Student: The target is fatty acid binding protein 5 from Sauria: MAIDALLGKWCLVSSEGFEEYMKELGVGMAMRKMGSMAKPDVYIIKDGDTITIKTESTFKTSQFSFKLGEKFEENTLDGRKTQTLVSLKDDGSLIQEQEWDGKKTTITRKLVDGQLVVVSSVPLSDLQVLLVGSLKCNS

The starting design is a 91-residue minibinder: SRFDHLSDRERERLVEFLFEWFQHYLEDLRAAGGEEEDEEVLEEYIDYFLYMMDDKGVDIPRRRVRRLYEEMYAASSDRARRRILRRFIFN

Here is the predicted structure of the unmutated complex.
């Protein structure tokens, strides 16, 4: 299946713009510093039609599960309740759209040269977060 | 110990994470502009400490966390701060 290339355990290799993105979302200073320290592992798991994205760090372990194309209520790590839709593009990119309080963010996950590249953006803003993960972290 | 359900490896990682977290607290405290702002910084850090403890199944009174922060603040060295944290986590 097209999603199969994204499945597995992904370890953070690098990030850019994460603190600025959190600030744009209204995240307080202490939480932003904690977020920058966390260095999470991300698991993408499929069981039948259900996909689970699990984020595991010393600070917090969280996860959410969904079916492609079905809206669900997501409780984000930073405390938002969003209406979320996850879809898969023809190029294999996983697109997560979050809407709350008239605002919207888009999180794109795709495989680039054997690495999971995660880009988070807010429409009408120049701010983007780039997270790059590697599949074979031995932790 | 409040942390007996965690493995030794998990507790070691927690000690190092909390030590680094405390260093950020000291940085933010230096940037604070007075007694009221200092208190707000401390309260925020205690809030997130308790949030993390809840995630790990650790039940701890707020005033115990405040005493931990006061103890580490008064400590004379980073080595002393790590000792305080290890005692707190391992007993």
């Amino acid at each position: 299946m097209a999603i199969d290339a994204l499945l597995g355990k992904w370890c953070l290799v690098s990030s850019e713009g994460f603190e600025e993105y959190m600030k744009e979302l209204g995240v307080g200073m202490a939480m932003r510093k904690m977020g920058s320290m966390a260095k999470p592992d991300v698991y993408i798991i499929k069981d039948g039609d259900t996909i689970t994205i699990k984020t595991e760090s010393t600070f917090k372990t969280s996860q959410f599960s969904f079916k492609l194309g079905e809206k669900f209520e997501e409780n984000t790590l930073d405390g938002r309740k969003t209406q979320t839709l996850v879809s898969l593009k023809d190029d294999g990119s996983l697109i997560q759209e979050q809407e709350w309080d008239g605002k919207k963010t888009t999180i794109t996950r795709k495989l680039v040269d054997g690495q999971l590249v995660v880009v988070s953006s807010v429409p009408l803003s120049d701010l983007q977060v780039l997270l790059v993960g590697s599949l074979k972290c031995n932790s | 110990s409040r942390f007996d359900h965690l493995s030794d490896r998990e507790r070691e990682r927690l000690v190092e994470f909390l030590f680094e977290w405390f260093q950020h607290y000291l940085e933010d405290l230096r940037a604070a502009g007075g007694e009221e702002e200092d208190e707000e910084v401390l309260e925020e850090y205690i809030d997130y400490f308790l949030y993390m403890m809840d995630d790990k199944g650790v039940d701890i009174p707020r005033r115990r966390v405040r005493r931990l922060y006061e103890e580490m603040y008064a400590a004379s060295s980073d080595r002393a701060r790590r000792r305080i944290l290890r005692r707190f986590i391992f007993n």

Where do they meet?

Tutor: The binder's first two helices cover a methionine-rich helical patch on the target, comprising Met29, Ala30, Met31, Lys33, Met34 and Met37, and a target loop bearing Thr58, Phe59 and Lys60. All structures and outcomes here are computed predictions, plausible but untested.

Student: Each trial alters the template, the best binder so far. What happens with aspartate 28 to threonine, aspartate 55 to asparagine and lysine 56 to histidine?

Tutor: This comes out ahead in the prediction and becomes the template. Salt bridges to target Lys33 and Lys60 disappear, while Asn55 hydrogen-bonds to the backbone of target Phe59. His56 keeps the lysine's bond to the backbone of target Thr58. No single replacement can take the credit.

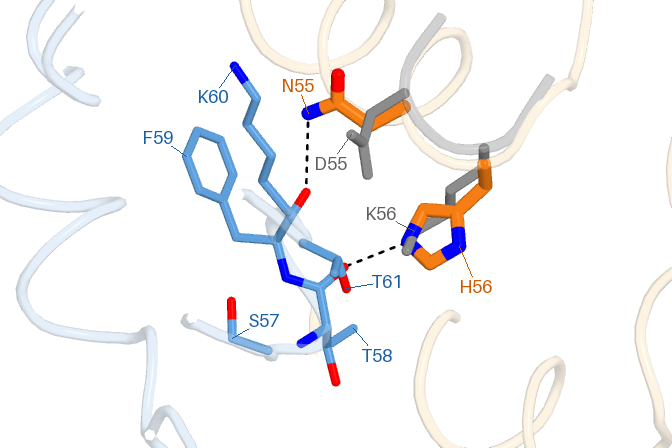
Aspartate 55 to asparagine and lysine 56 to histidine near target Thr58 to Lys60, with old side chains gray, new ones orange and target residues blue. Only one of the repeated predictions is pictured each time, with dashes for its possible hydrogen bonds; the text counts only contacts that most of the models share.

Student: And leucine 14 to isoleucine, tyrosine 48 to alanine and asparagine 55 to aspartate?

Tutor: The trio is predicted to be highly advantageous and is carried forward. Tyr48 lay against target Ala30, Met31 and Met34; Ala48 keeps only Met34. Asp55 regains the salt bridge to target Lys60 and bonds to the backbone of target Thr61, while position 14 stays peripheral. Reduced crowding, charge pairing or both may help.

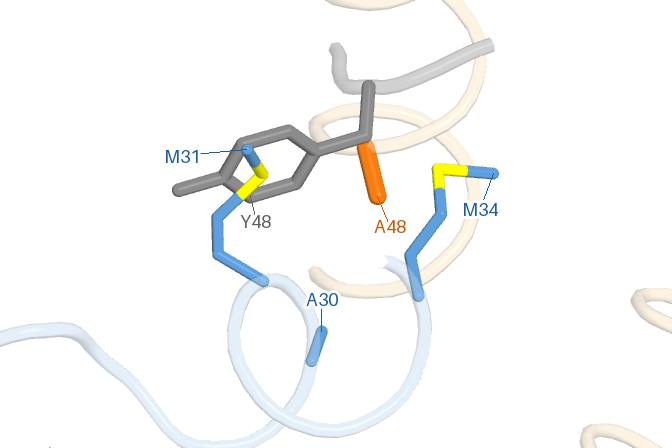
Tyrosine 48 to alanine beside target Ala30, Met31 and Met34.

Student: What about tryptophan 21 to alanine alone?

Tutor: It comes out ahead in the prediction and joins the template. Alanine gives up target Ala30 and Lys33 but retains Met34 and Met37, while binder Thr28, Val41 and Glu44 gain contacts with target Met29. Removing the large ring may let the helices settle differently against the patch.

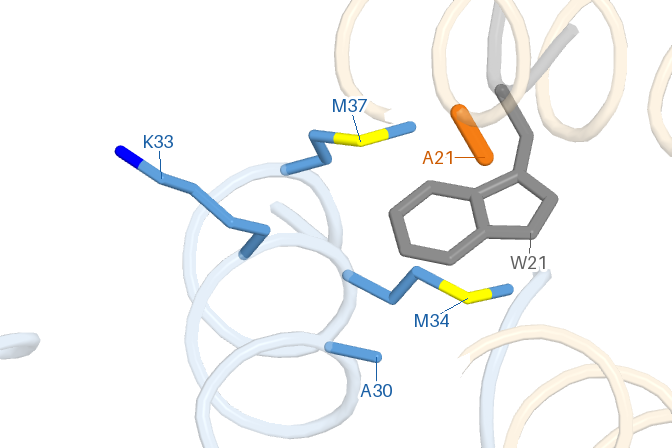
Tryptophan 21 to alanine near target Ala30, Lys33, Met34 and Met37.

Student: Arginine 13 to lysine, alanine 21 to leucine and tyrosine 45 to alanine?

Tutor: That design falls far behind in the prediction. Leu21 keeps target Met34 but loses Met37, and Ala45 surrenders most of the tyrosine's packing against target Met29 and Ala30. Position 13 only grazes the target either way, so lost hydrophobic contact seems the likelier cause.

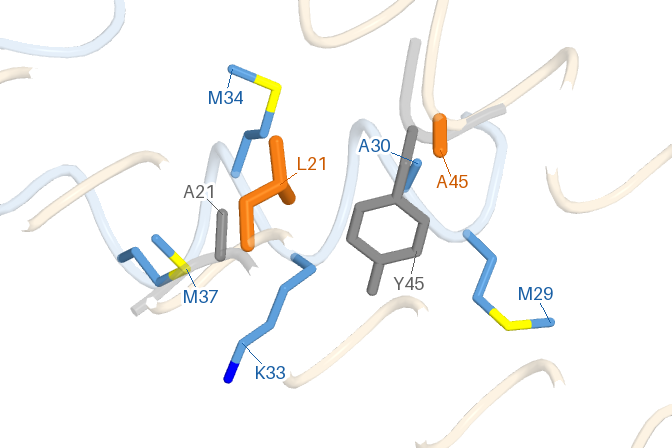
Alanine 21 to leucine and tyrosine 45 to alanine near target Met29, Ala30, Met34 and Met37.

Student: How about phenylalanine 17 to tyrosine, glutamate 20 to asparagine and tyrosine 51 to proline?

Tutor: Together they are predicted to be severely damaging. Positions 17 and 20 keep their packing, but Pro51 loses the tyrosine's contacts with target Met31, Phe59, Lys60 and Leu77. The salt bridge from binder Asp55 also goes. Proline, lacking a backbone amide hydrogen, may disturb the second helix.

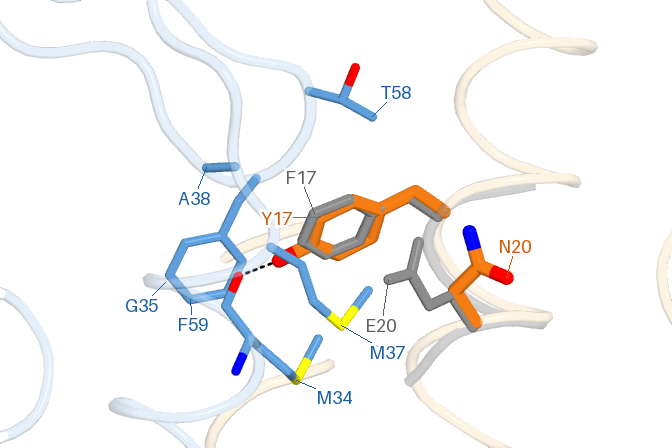
Phenylalanine 17 to tyrosine and glutamate 20 to asparagine near target Met34 and Met37.

Student: And just phenylalanine 17 to leucine?

Tutor: It is predicted to be tolerated, finishing about level, so the template keeps Phe17. Leucine meets the same target residues, Met34, Met37, Thr58 and Phe59, plus Ala38. Hydrophobic packing apparently matters more here than an aromatic ring.

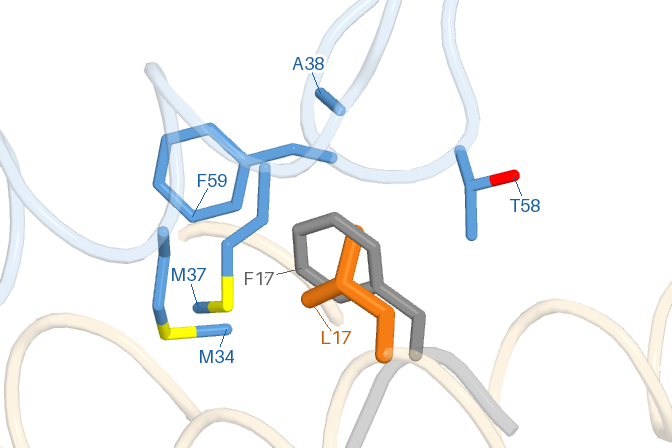
Phenylalanine 17 to leucine among target Met34, Met37, Ala38, Thr58 and Phe59.

Student: What of alanine 48 to tyrosine, histidine 56 to lysine and glutamate 70 to aspartate?

Tutor: The prediction puts this far behind. In the current template, Ala48 already reaches target Ala30, Met31 and Met34, so tyrosine adds no partners. Lys56 loses the bond to target Thr58, and position 70 makes no lasting contact. Binder Phe17 and Ala21 lose target Met37, suggesting a displaced helix.

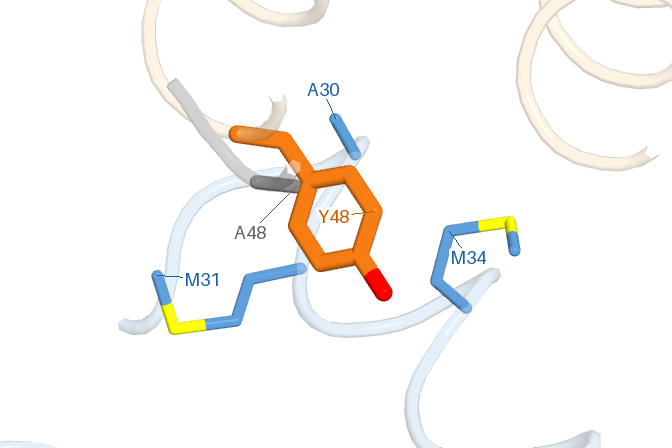
Alanine 48 to tyrosine beside target Ala30, Met31 and Met34.

Student: Arginine 13 to glutamate, alanine 21 to phenylalanine and glycine 57 to asparagine?

Tutor: This trial comes out behind in the prediction. Phe21 adds contact with target Ala30, but binder Val41 loses target Met29. The other two positions have little or no target contact, so bulk at 21 may be responsible.

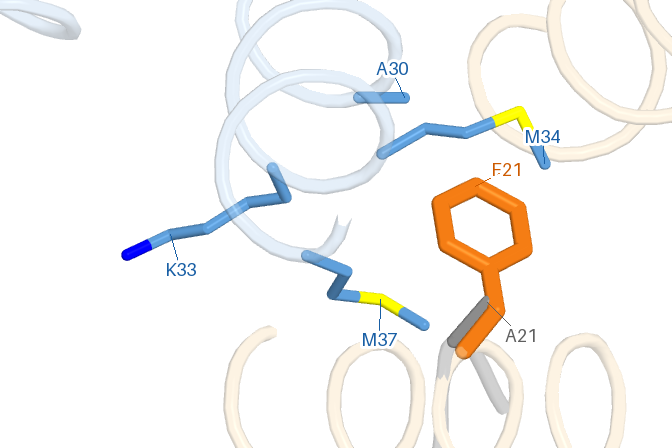
Alanine 21 to phenylalanine near target Ala30, Met34 and Met37.

Student: What follows from phenylalanine 17 to methionine, methionine 52 to arginine and aspartate 55 to proline?

Tutor: They are predicted to be very damaging. The binder cannot be placed reliably, so its new contacts are unknown. Met52 lay against target Thr58 and Phe59, where a charge may fit poorly, and proline removes the partner of target Lys60 while possibly distorting the helix.

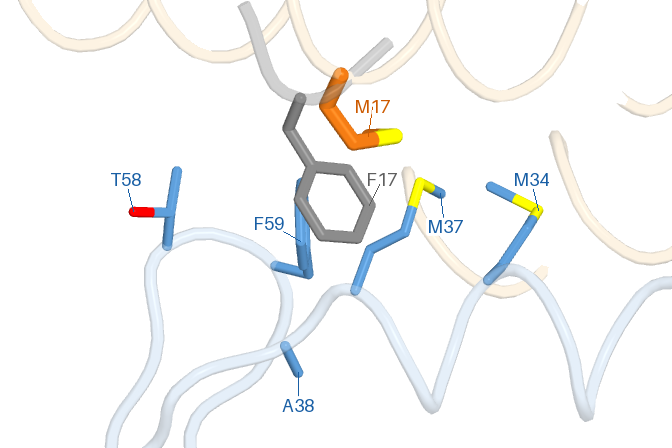
Phenylalanine 17 to methionine with target Met34, Met37, Thr58 and Phe59.

Student: And glutamate 44 to leucine, phenylalanine 49 to leucine and aspartate 55 to histidine?

Tutor: These land far behind in the prediction. Leucine cannot reproduce Glu44's hydrogen bonds to the backbone of target Met29 and Ala30. His55 keeps the bond to target Thr61 but loses the salt bridge, while position 49 remains marginal. The missing polar links probably matter.

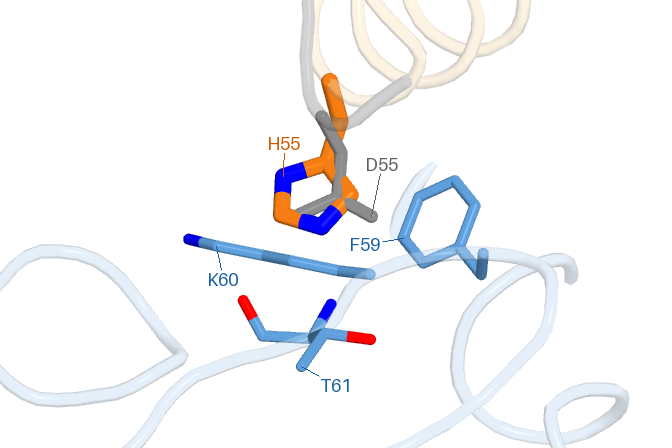
Aspartate 55 to histidine beside target Phe59, Lys60 and Thr61.

Student: How does methionine 52 to tyrosine fare alone?

Tutor: It is predicted to be strongly damaging. Tyrosine keeps target Thr58 and Phe59 and adds Met34, but binder His56 loses its hydrogen bond to the target loop. A rigid ring may fit less well than flexible methionine, despite touching more.

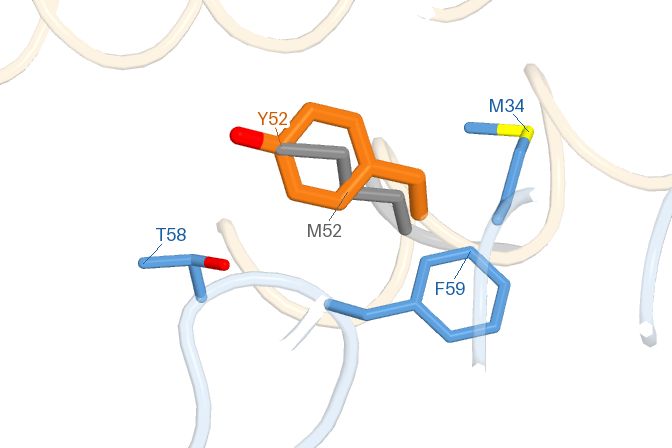
Methionine 52 to tyrosine near target Met34, Thr58 and Phe59.

Student: Threonine 28 to tyrosine, glutamate 44 to methionine and aspartate 55 to valine?

Tutor: In the prediction, that set comes out far behind. Tyr28 still meets target Met29, but the hydrogen bonds from positions 44 and 55 vanish, along with the salt bridge. Binder Tyr51 also loses its bond to target Leu77. Nonpolar side chains seem poor substitutes for these carboxylates.

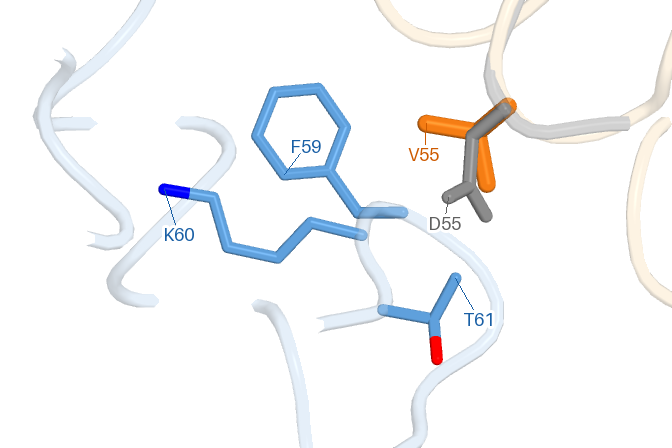
Aspartate 55 to valine beside target Phe59, Lys60 and Thr61.

Student: What about arginine 13 to alanine, threonine 28 to aspartate and alanine 75 to glutamate?

Tutor: The combination is predicted to be tolerated, with no clear gain, and the template stands. Asp28 rests against target Met29 as threonine did, without recovering its original salt bridge to target Lys33. Positions 13 and 75 make little or no contact.

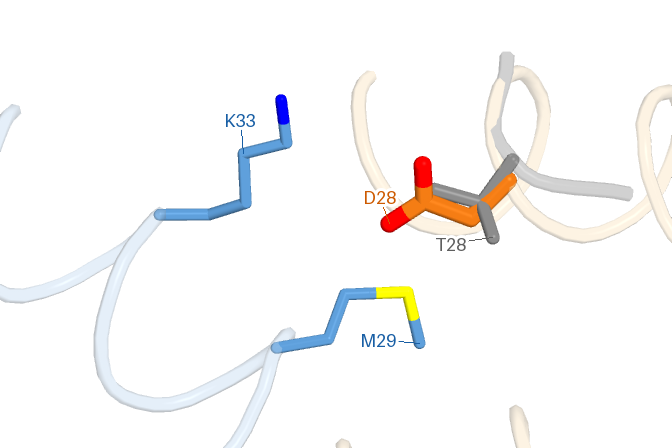
Threonine 28 to aspartate near target Met29 and Lys33.

Student: And arginine 13 to glutamate, alanine 21 to phenylalanine and methionine 52 to phenylalanine?

Tutor: This ends up far behind in the prediction. Phe21 adds target Ala30 and Phe52 adds target Met34, while binder Val41 loses target Met29. The earlier trial sharing the first two replacements suffered less, which again suggests that rings suit position 52 poorly.

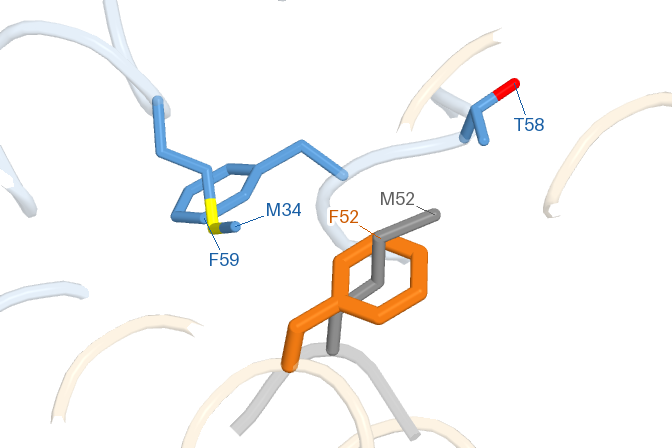
Methionine 52 to phenylalanine near target Met34, Thr58 and Phe59.

Student: Phenylalanine 17 to tyrosine, tyrosine 51 to lysine and aspartate 55 to serine?

Tutor: These are predicted to be heavily damaging. Tyr17 adds backbone hydrogen bonds to target Met34 and Ala38. However, Lys51 loses target Phe59 and Leu77 and brings a positive charge near target Lys60, just as Ser55 gives up the salt bridge. Repulsion may compound the lost packing.

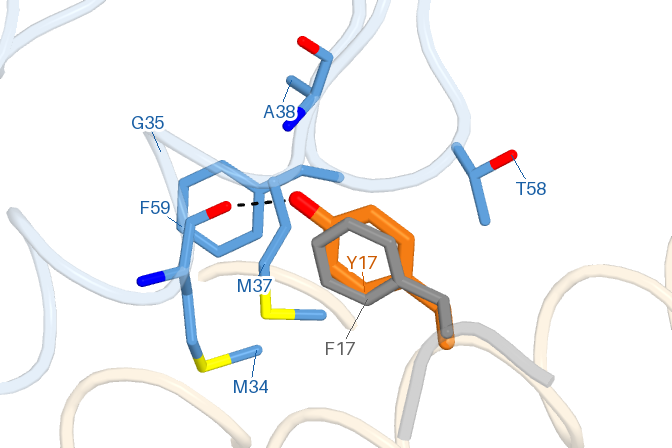
Phenylalanine 17 to tyrosine near target Met34, Met37 and Ala38.

Student: How about glutamate 20 to lysine, tyrosine 45 to asparagine and aspartate 55 to alanine?

Tutor: The prediction places it behind the template. Lys20 only brushes target Met37, where glutamate packed, and Asn45 largely leaves target Met29 and Ala30. Ala55 forms neither of the aspartate's polar links. Any of these losses could contribute.

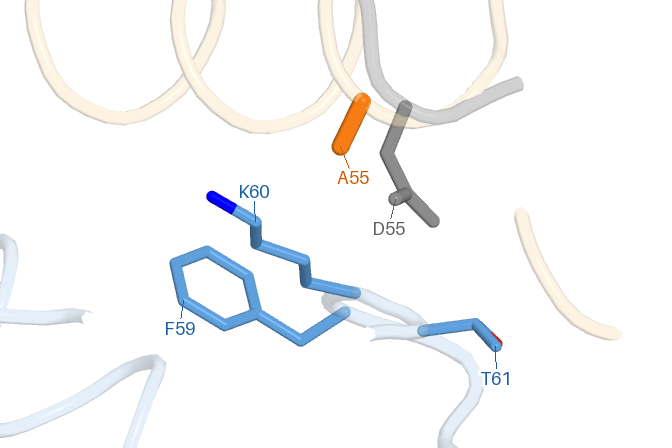
Aspartate 55 to alanine beside target Phe59, Lys60 and Thr61.

Student: And alanine 48 to tyrosine by itself?

Tutor: It is predicted to be severely damaging. Tyrosine touches the same residues as alanine, yet binder Phe17 and Ala21 lose target Met37, and binder Tyr51 loses target Phe59. This replacement alone is enough for a large setback, perhaps because the ring wedges the surfaces apart.

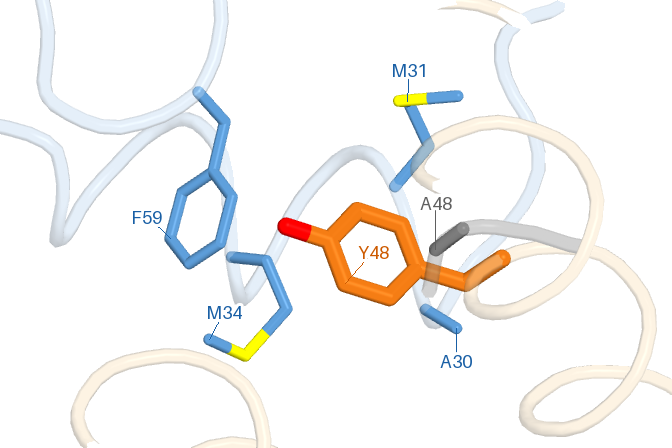
Alanine 48 to tyrosine near target Ala30, Met31, Met34 and Phe59.

Student: Which design is best overall?

Tutor: The third trial's design, far ahead of the start in the prediction: SRFDHLSDRERERIVEFLFEAFQHYLETLRAAGGEEEDEEVLEEYIDAFLYMMDDHGVDIPRRRVRRLYEEMYAASSDRARRRILRRFIFN

It carries Ile14, Ala21, Thr28, Ala48 and His56, with Asp55 restored, and its interface is modelled with confidence.

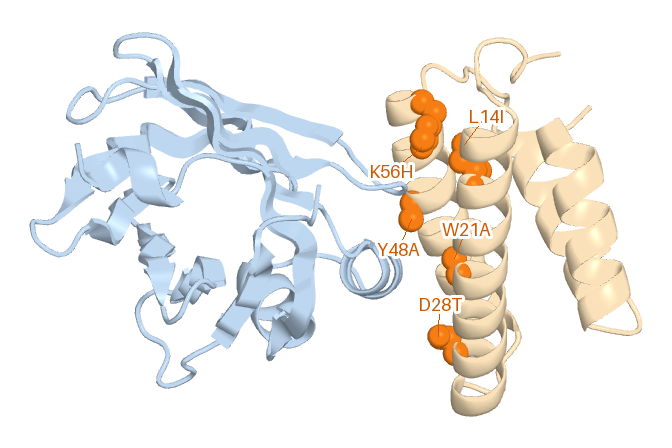
The final complex, with target pale blue, binder pale orange and side chains differing from the start as orange spheres.

Student: What does this target want from a binder?

Tutor: The predictions favor close hydrophobic packing flanked by polar anchors. On the binder, that means alanines at 21 and 48 against the target's methionines, phenylalanine or leucine at 17, and flexible methionine at 52.

Combined replacements suggest keeping binder Tyr45 against target Met29 and Ala30, and binder Tyr51 against target Phe59 and Lys60. They also point to binder Glu44 and His56 for hydrogen bonds to the target backbone, and binder Asp55 for pairing with target Lys60, although asparagine there featured in one improvement.

The predictions disfavor bulk at 21 and 48 and aromatic rings at 52, and probably also proline in the second helix or positive charge beside target Lys60.